# Substitutions in a minibinder against a TIGR02453 family protein

The target is a TIGR02453 family protein from Eubacteriales, possibly a single domain of it.

Target sequence: MPFSQQSVDFLFENRLHDSREWFRDHKQTYAEQVTEPMKQLILDVAPAVLKIDPLIEINPARISRIYRDMRLNPDSIFRDHIWYTFSRTREQYHALPGFYFSIGAGGISYGCGYYCASAQSMQKLRRLILAGDDCFKEAFLAAEKLKGFEMFGDLYKRSKFPDQPEELRRWLDRKSIGFSLDASDPEIMFSDKLSQRVARDFKKLAPFYELCMKAEASPE

Starting minibinder: SLEAYLQRKYRKGETLRDILEELERTGITPEEIGSPEVSPAAVERLIKRRLIQLMDMGRRAEAKEVYRIMEEQGLRAAIIRLQELLRQ

In silico complex, binder last:
């Protein structure tokens, strides 16, 4: 079952009302229009992700909560979006990259990367880039062919690698790194082919994921 | 975190002026609403995105007002009222 206009309308209205009573009274709509389609997308995408890395955990019960953390955000009860991360288990693999999918009132987003990389992870990654590692070359070429994706991760205000070509600095000068695609077009968001599109795009991101995992396996 | 990253992606404006500039950049005017080249669904999504921005600024009452106008009077009236609020 695909997402529908009712999915994004619920996310908007729940945020607009921002009321526990309203949410309780509409909890069946949340399940049917938002979380059930998300669980189905996770299950449909899972084979592609497991082919990239069989150690990634698939657990649809771990869809993000719609509630904000009120201790940090006392001005609102509800988020306007939910997400799911395809990653190895957290207990053993801190700060690893992952794939994600998110739906919000304004559209969908999905991609791969580090969302807050450790300095050690980025140092290891830069070592592979500067060495011209074959995994980096493959990831670089794959990234050149991506359509609709943007590289993300905060850049340093001043380059830490002024001696390097600009195309390498684009990778080297980031505090964290990943690729994301955003879409708000109903023909994309509400398609019964959305999970196939996401799976194909995750496959295109596999060289980047593999580069990151090679870096993580590197000694200090 | 992914939450922090997604939060930044869904927030564009920091001031009423920033939000107004984003809205005006779309090129859709109230007079164009109802024409065949302007999708009502696209206009509604555009308005709702701005209402979320207003709510994140602490202006939920104003967002609710525009939403009610949209339901009761239509998309043209909603966008006119939204522009008025953003020009404050």

All structures and binding effects here are computed, not measured, and may be mistaken.

The 88-residue binder lays helix 1 against the target's strands, with binder Leu2, Tyr5 and Leu6 among target Trp83, Tyr100 and Phe152. Binder helices 3 and 4 cover a helical patch around target Phe12 and Leu16. Each variant is built on, and compared with, the best design so far, called the template. Substitutions are always in the binder.

## Isoleucine 52 to threonine

Problem: What happens to binding with isoleucine 52 to threonine?

Solution: Predicted binding stays put, and the template stands. In helix 3, isoleucine packs against target Phe12 and Ala105. The smaller threonine only grazes these and target Asp80, so that packing seems dispensable.

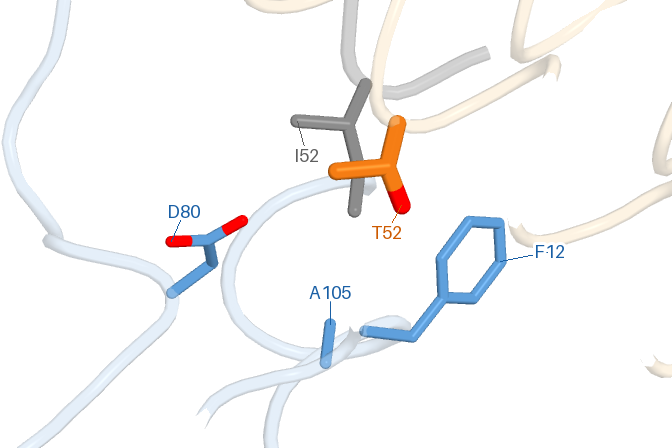
Isoleucine 52 to threonine near target Phe12, Asp80 and Ala105, with the old side chain gray, the new one orange and target residues blue. In every panel, a dashed line is a polar contact in that particular model; a bond that most other predictions lack is treated as absent in the text.

## Aspartate 56 to arginine

Problem: Does aspartate 56 to arginine leave binding unchanged?

Solution: No, predicted binding goes up, and this becomes the template. The helix 3 position trades salt bridges with target Arg15 and Arg68 for one with target Asp80. Arginine's reach may allow a better-placed charge pair. Binder Tyr5 also gains packing against target Tyr115.

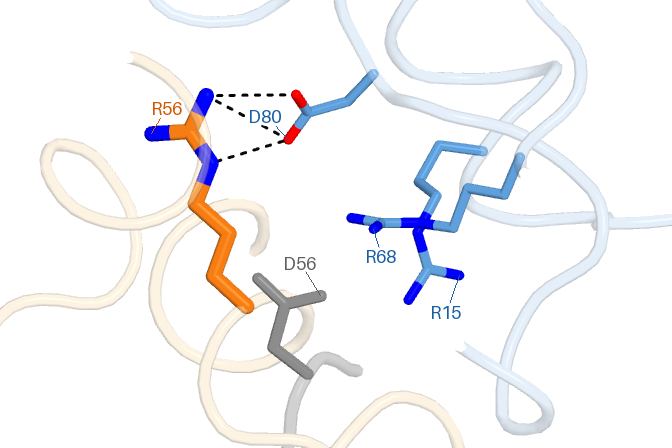
Aspartate 56 to arginine, with target Arg15, Arg68 and Asp80.

## Lysine 9 to arginine

Problem: Is lysine 9 to arginine likely to harm binding?

Solution: Yes, it is predicted to be harmful. Both side chains bridge from helix 1 to target Asp182, so the local contacts do not explain the decline. Farther off, binder Arg49 loses its hydrogen bond to the target's Gly106 backbone.

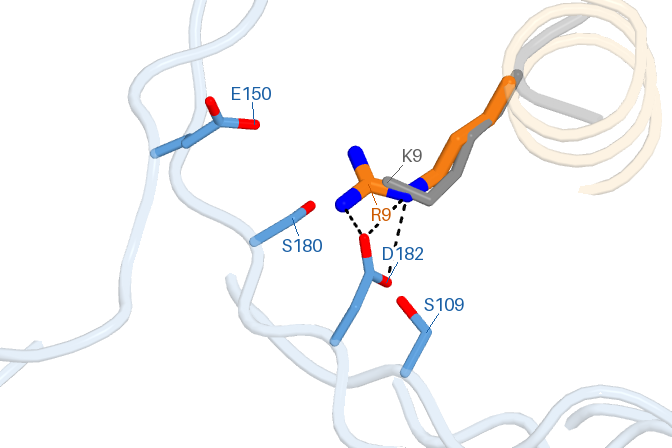
Lysine 9 to arginine, with target Ser109, Ser180 and Asp182.

## Arginine 45 to histidine

Problem: Is binding tighter or looser after arginine 45 to histidine?

Solution: Looser, in the prediction. Arginine extends from helix 3 to rest on target Pro186, whereas histidine makes no lasting contact, probably because it is too short.

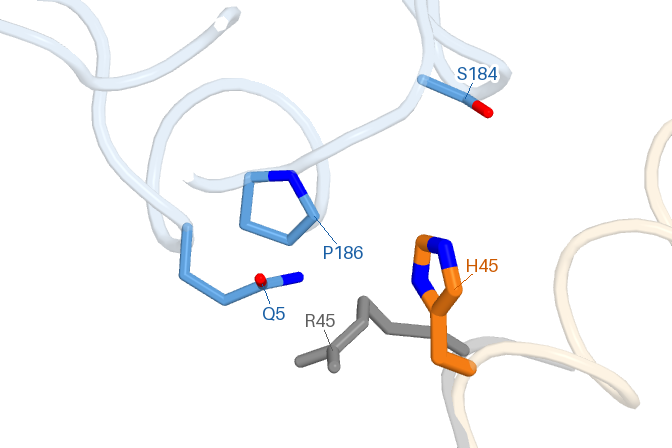
Arginine 45 to histidine, with target Gln5, Ser184 and Pro186.

## Leucine 6 to glutamate

Problem: Suppose we introduce leucine 6 to glutamate. What happens?

Solution: Predicted binding decreases. Leucine packs against target His81, Trp83 and Ser102, while glutamate keeps only Trp83. Binder Leu2, Glu3 and Lys9 also lose contacts, suggesting that a charge against this aromatic surface unsettles helix 1.

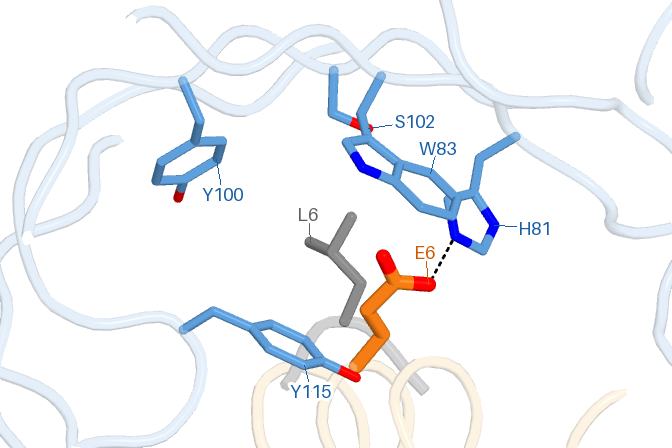
Leucine 6 to glutamate, with target His81, Trp83 and Ser102.

## Tyrosine 10 to tryptophan and isoleucine 52 to tyrosine

Problem: Do tyrosine 10 to tryptophan and isoleucine 52 to tyrosine together leave binding unchanged?

Solution: No, modelled binding goes down. Binder position 10 leaves target His81 for target Gly106, Gly107 and Ile108. Binder Tyr52 adds contacts, including a hydrogen bond to target Asp80, but binder Arg56 loses its bridge to that aspartate. Competition for Asp80 is plausible, though neither substitution can be blamed alone.

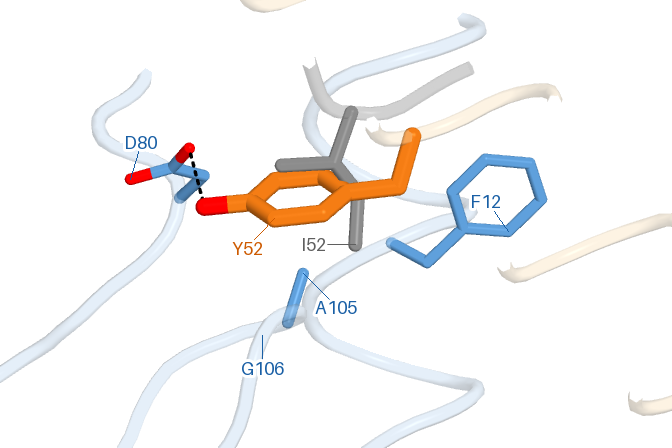
Isoleucine 52 to tyrosine, with target Phe12, Asp80, Ala105 and Gly106.

## Glutamate 3 to aspartate and tyrosine 5 to tryptophan

Problem: Is combining glutamate 3 to aspartate with tyrosine 5 to tryptophan likely to be harmful?

Solution: No, the pair is predicted to be beneficial, and both enter the template. Aspartate preserves the bridge to target Arg79 and packing on target Trp83. Tryptophan retains target Tyr115 and Phe152 and adds Tyr100, while binder Tyr10 gains a hydrogen bond to target Ser102. The larger ring may fill the aromatic cluster better, but the credit cannot be divided.

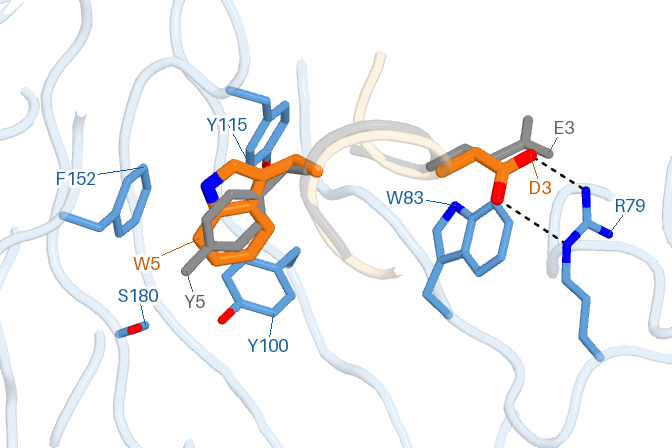
Glutamate 3 to aspartate and tyrosine 5 to tryptophan, with target Arg79, Trp83, Tyr100, Tyr115 and Phe152.

## Lysine 9 to glutamate

Problem: Tighter or looser after lysine 9 to glutamate?

Solution: Predicted binding is much looser. Lysine pairs with target Asp182 and hydrogen-bonds to target Ser180. Glutamate instead pairs with target Arg68 in a shifted pose, and binder Leu2 and Asp3 lose contacts. Repulsion from Asp182 may drive the move.

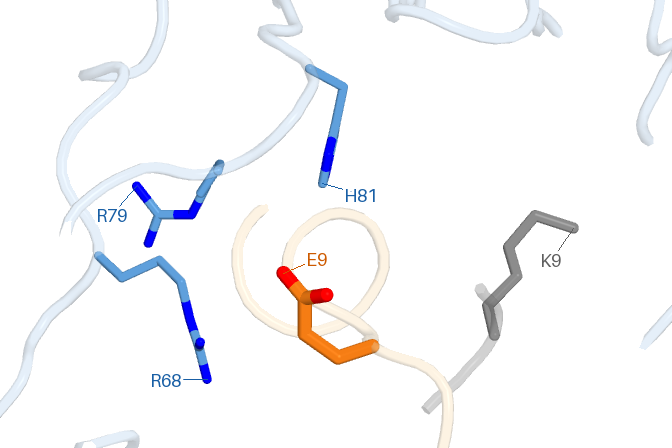
Lysine 9 to glutamate, with the old binder laid onto the new pose, beside target Arg68, Arg79 and His81.

## Arginine 49 to tyrosine and methionine 55 to phenylalanine

Problem: What happens with both arginine 49 to tyrosine and methionine 55 to phenylalanine?

Solution: Predicted binding decreases sharply. In the template's helix 3, Arg49 just brushes target Ser184, and Met55 lies against target Phe12, Arg15 and Leu16. The variant cannot be placed reliably. Rigid rings may fit poorly where flexible chains sit, but either substitution could be responsible.

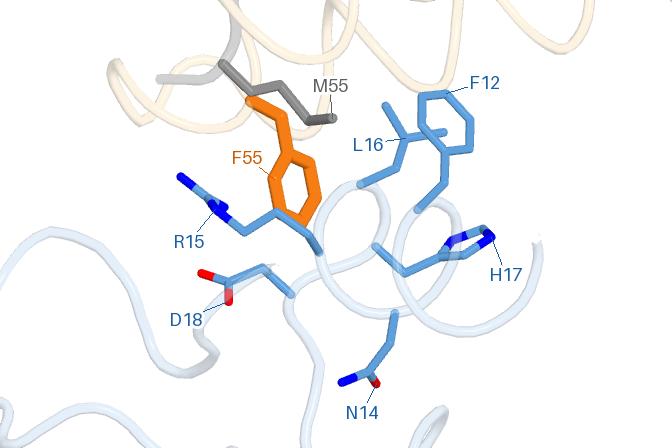
Methionine 55 to phenylalanine, with the variant laid onto the template's pose, beside target Phe12, Arg15 and Leu16.

## Arginine 60 to tyrosine

Problem: Does arginine 60 to tyrosine leave binding unchanged?

Solution: No, computed binding goes down steeply. From helix 4, arginine hydrogen-bonds to the backbone of target Leu16 and His17 and touches target Asp18. Tyrosine merely packs on target Arg15. The backbone bonds apparently outweigh arginine's unfavorable closeness to that positive residue.

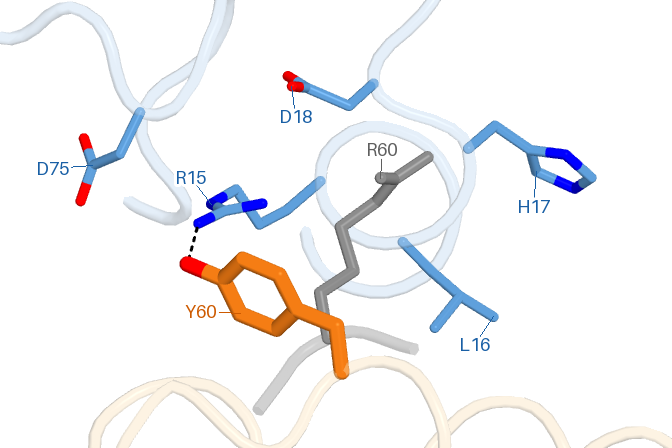
Arginine 60 to tyrosine, with target Arg15, Leu16, His17 and Asp18.

## Aspartate 3 to proline

Problem: Is aspartate 3 to proline likely to harm binding?

Solution: Yes, the predicted harm is large. Proline keeps target Trp83 and adds Tyr115, but gives up the bridge to target Arg79. Contacts also reshuffle along helix 1, with binder Leu2 leaving target Tyr115 and binder Leu6 leaving target Ser102. Proline's constrained backbone may reseat the helix, which could matter more than the missing charge.

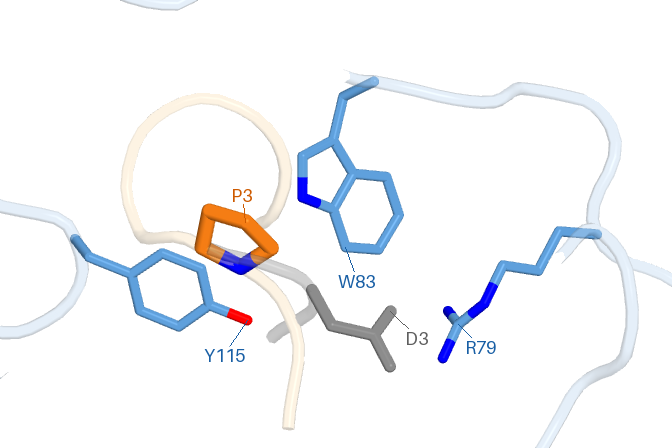
Aspartate 3 to proline, with target Arg79, Trp83 and Tyr115.

## Isoleucine 52 to threonine

Problem: On the current template, is binding tighter or looser after isoleucine 52 to threonine?

Solution: Tighter, as modelled, and threonine joins the template. It keeps target Ala105 and releases target Phe12. Binder Arg45 gains target Gln5, and binder Arg49 hydrogen-bonds to the target's Ser184 backbone. A smaller side chain may let helix 3 settle differently. The same substitution was neutral earlier, so its value seems to depend on the intervening changes.

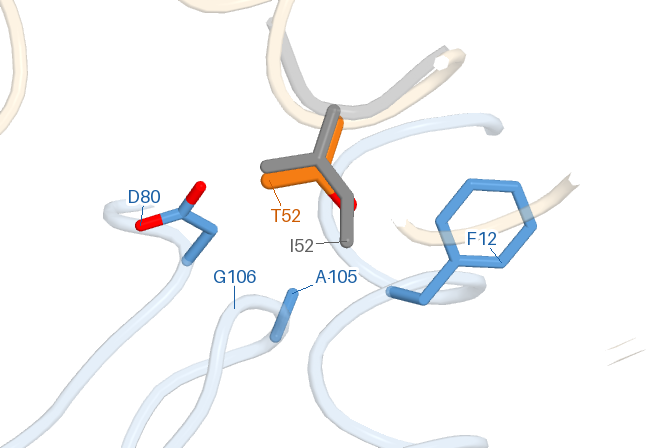
Isoleucine 52 to threonine, with target Phe12, Asp80, Ala105 and Gly106.

## Leucine 2 to methionine and aspartate 3 to alanine

Problem: Suppose we introduce leucine 2 to methionine and aspartate 3 to alanine. What happens?

Solution: Predicted binding stays put, so the template stands. Methionine covers target Trp83, Tyr100 and Tyr115 as leucine does. Alanine keeps Trp83 but drops the bridge to target Arg79, which appears expendable, at least in this pairing.

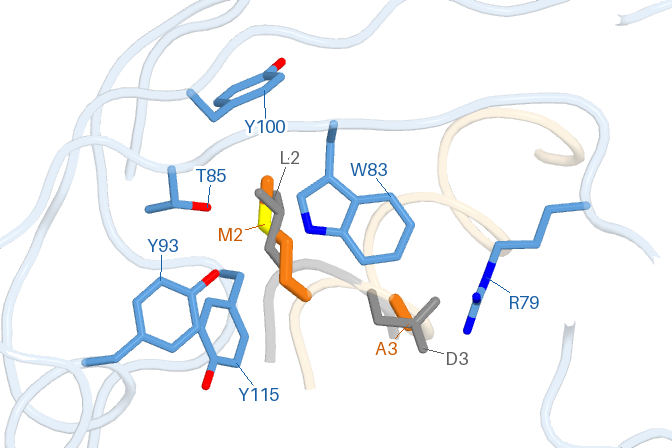
Leucine 2 to methionine and aspartate 3 to alanine, with target Arg79, Trp83, Tyr100 and Tyr115.

## Lysine 48 to methionine

Problem: Does lysine 48 to methionine leave binding unchanged?

Solution: No, predicted binding falls a long way. In helix 3, lysine packs on target Phe12 and bridges to target Asp9. With methionine, no dependable binding position emerges. The two have similar shapes, which points to the charge as the missing feature.

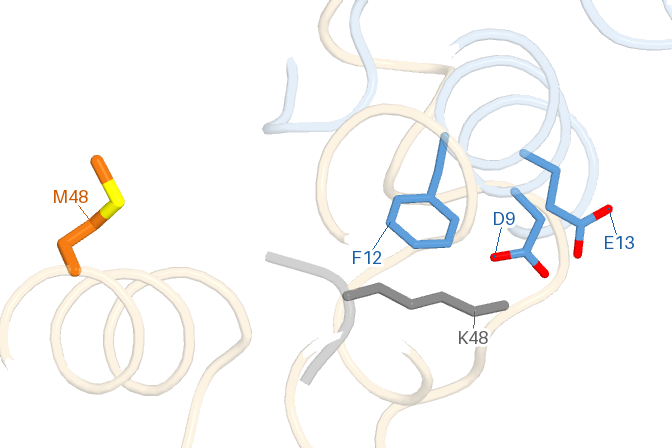
Lysine 48 to methionine, with the variant laid onto the template's pose, beside target Asp9, Phe12 and Glu13.

## Arginine 49 to tyrosine and lysine 64 to valine

Problem: Is combining arginine 49 to tyrosine with lysine 64 to valine likely to be harmful?

Solution: Yes, severely so in the prediction. Binder position 49 loses target Ser184 and finds no stable partner, while position 64 in helix 4 moves from target Leu16 to Phe12. The binder shifts, pulling its Leu2 off the target's aromatics. Both variants carrying Tyr49 fare badly, but neither isolates it.

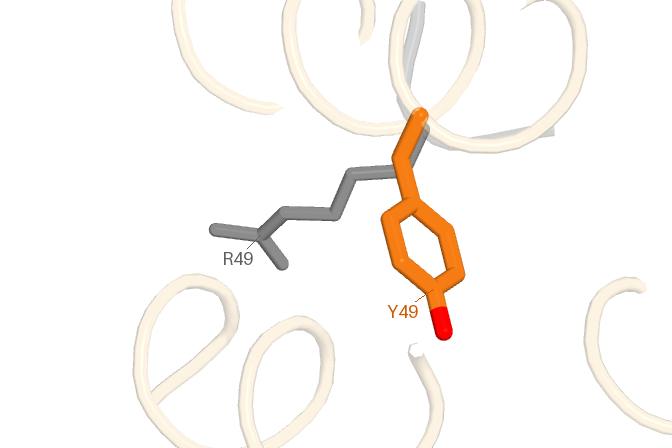
Arginine 49 to tyrosine, with the old binder laid onto the new pose and no target residue near enough to draw.

## Tryptophan 5 to alanine

Problem: Tighter or looser after tryptophan 5 to alanine?

Solution: Far looser, by prediction. Alanine keeps target Tyr115 but loses Tyr100 and Phe152, and binder Leu6 and Tyr10 lose packing too. The large ring probably anchors helix 1.

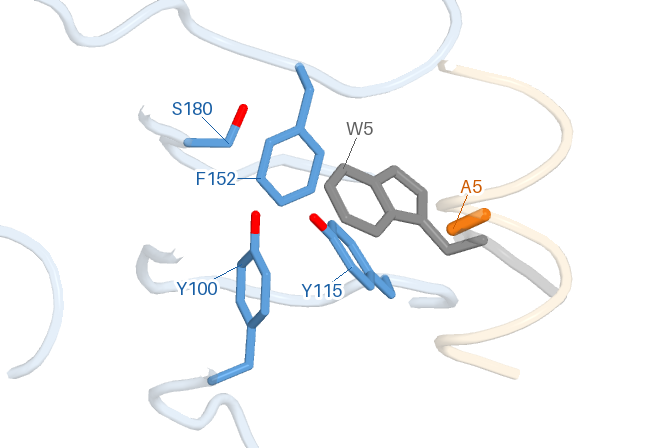
Tryptophan 5 to alanine, with target Tyr100, Tyr115 and Phe152.

## Leucine 51 to alanine

Problem: What happens to binding with leucine 51 to alanine?

Solution: Predicted binding decreases greatly. Both residues touch target Phe12, although binder Arg49 loses its bond to target Ser184. These contacts hardly explain so large a drop. Leucine's bulk may cover the ring better or support helix 3.

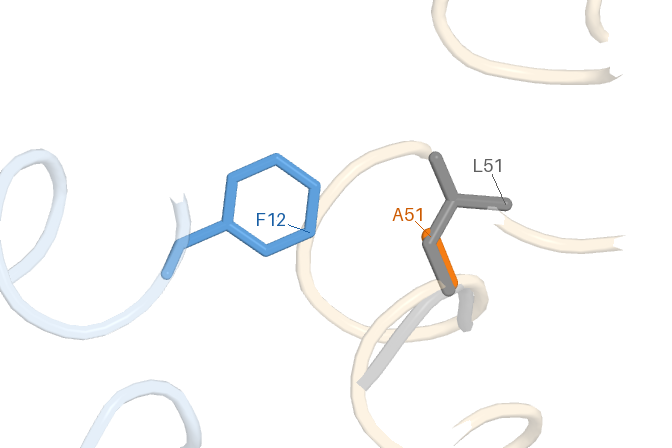
Leucine 51 to alanine, with target Phe12.

## The resulting design

The best design carries glutamate 3 to aspartate, tyrosine 5 to tryptophan, isoleucine 52 to threonine and aspartate 56 to arginine. It is predicted to bind far better than the start, with a confidently modelled interface.

Final sequence: SLDAWLQRKYRKGETLRDILEELERTGITPEEIGSPEVSPAAVERLIKRRLTQLMRMGRRAEAKEVYRIMEEQGLRAAIIRLQELLRQ

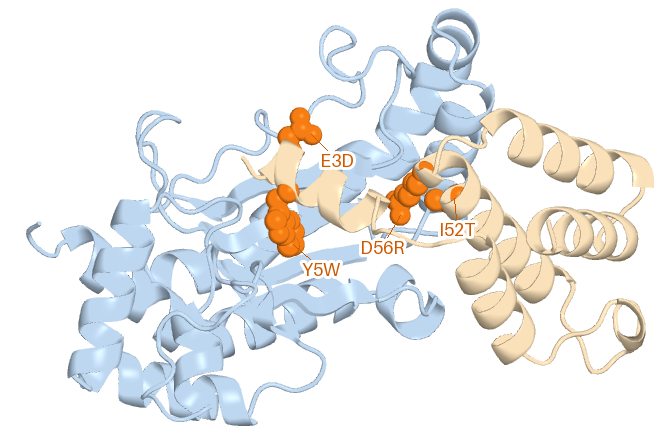
The final complex, with the target pale blue, the binder pale orange and side chains differing from the start as orange spheres.

## What this target wants

On the target's aromatic cluster of Trp83, Tyr100, Tyr115 and Phe152, the predictions favor a large ring at binder position 5, leucine at 6, and leucine or methionine at 2. Around target Phe12, they favor binder Leu51 and, in the final context, a small threonine at 52. Binder Met55 also packs there, though it is never varied alone.

The favored polar anchors are binder Lys9 with target Asp182, binder Lys48 with target Asp9, binder Arg56 with target Asp80, and binder Arg60 with the target's Leu16 and His17 backbone. Binder Arg45 supplies reach to target Pro186.

The predictions argue against proline at binder position 3, glutamate at 6 or 9, arginine at 9, alanine at 5 or 51, histidine at 45, methionine at 48 and tyrosine at 60. New aromatics at binder positions 10, 49, 52 and 55, and valine at 64, are suspect, but only on the evidence of paired substitutions.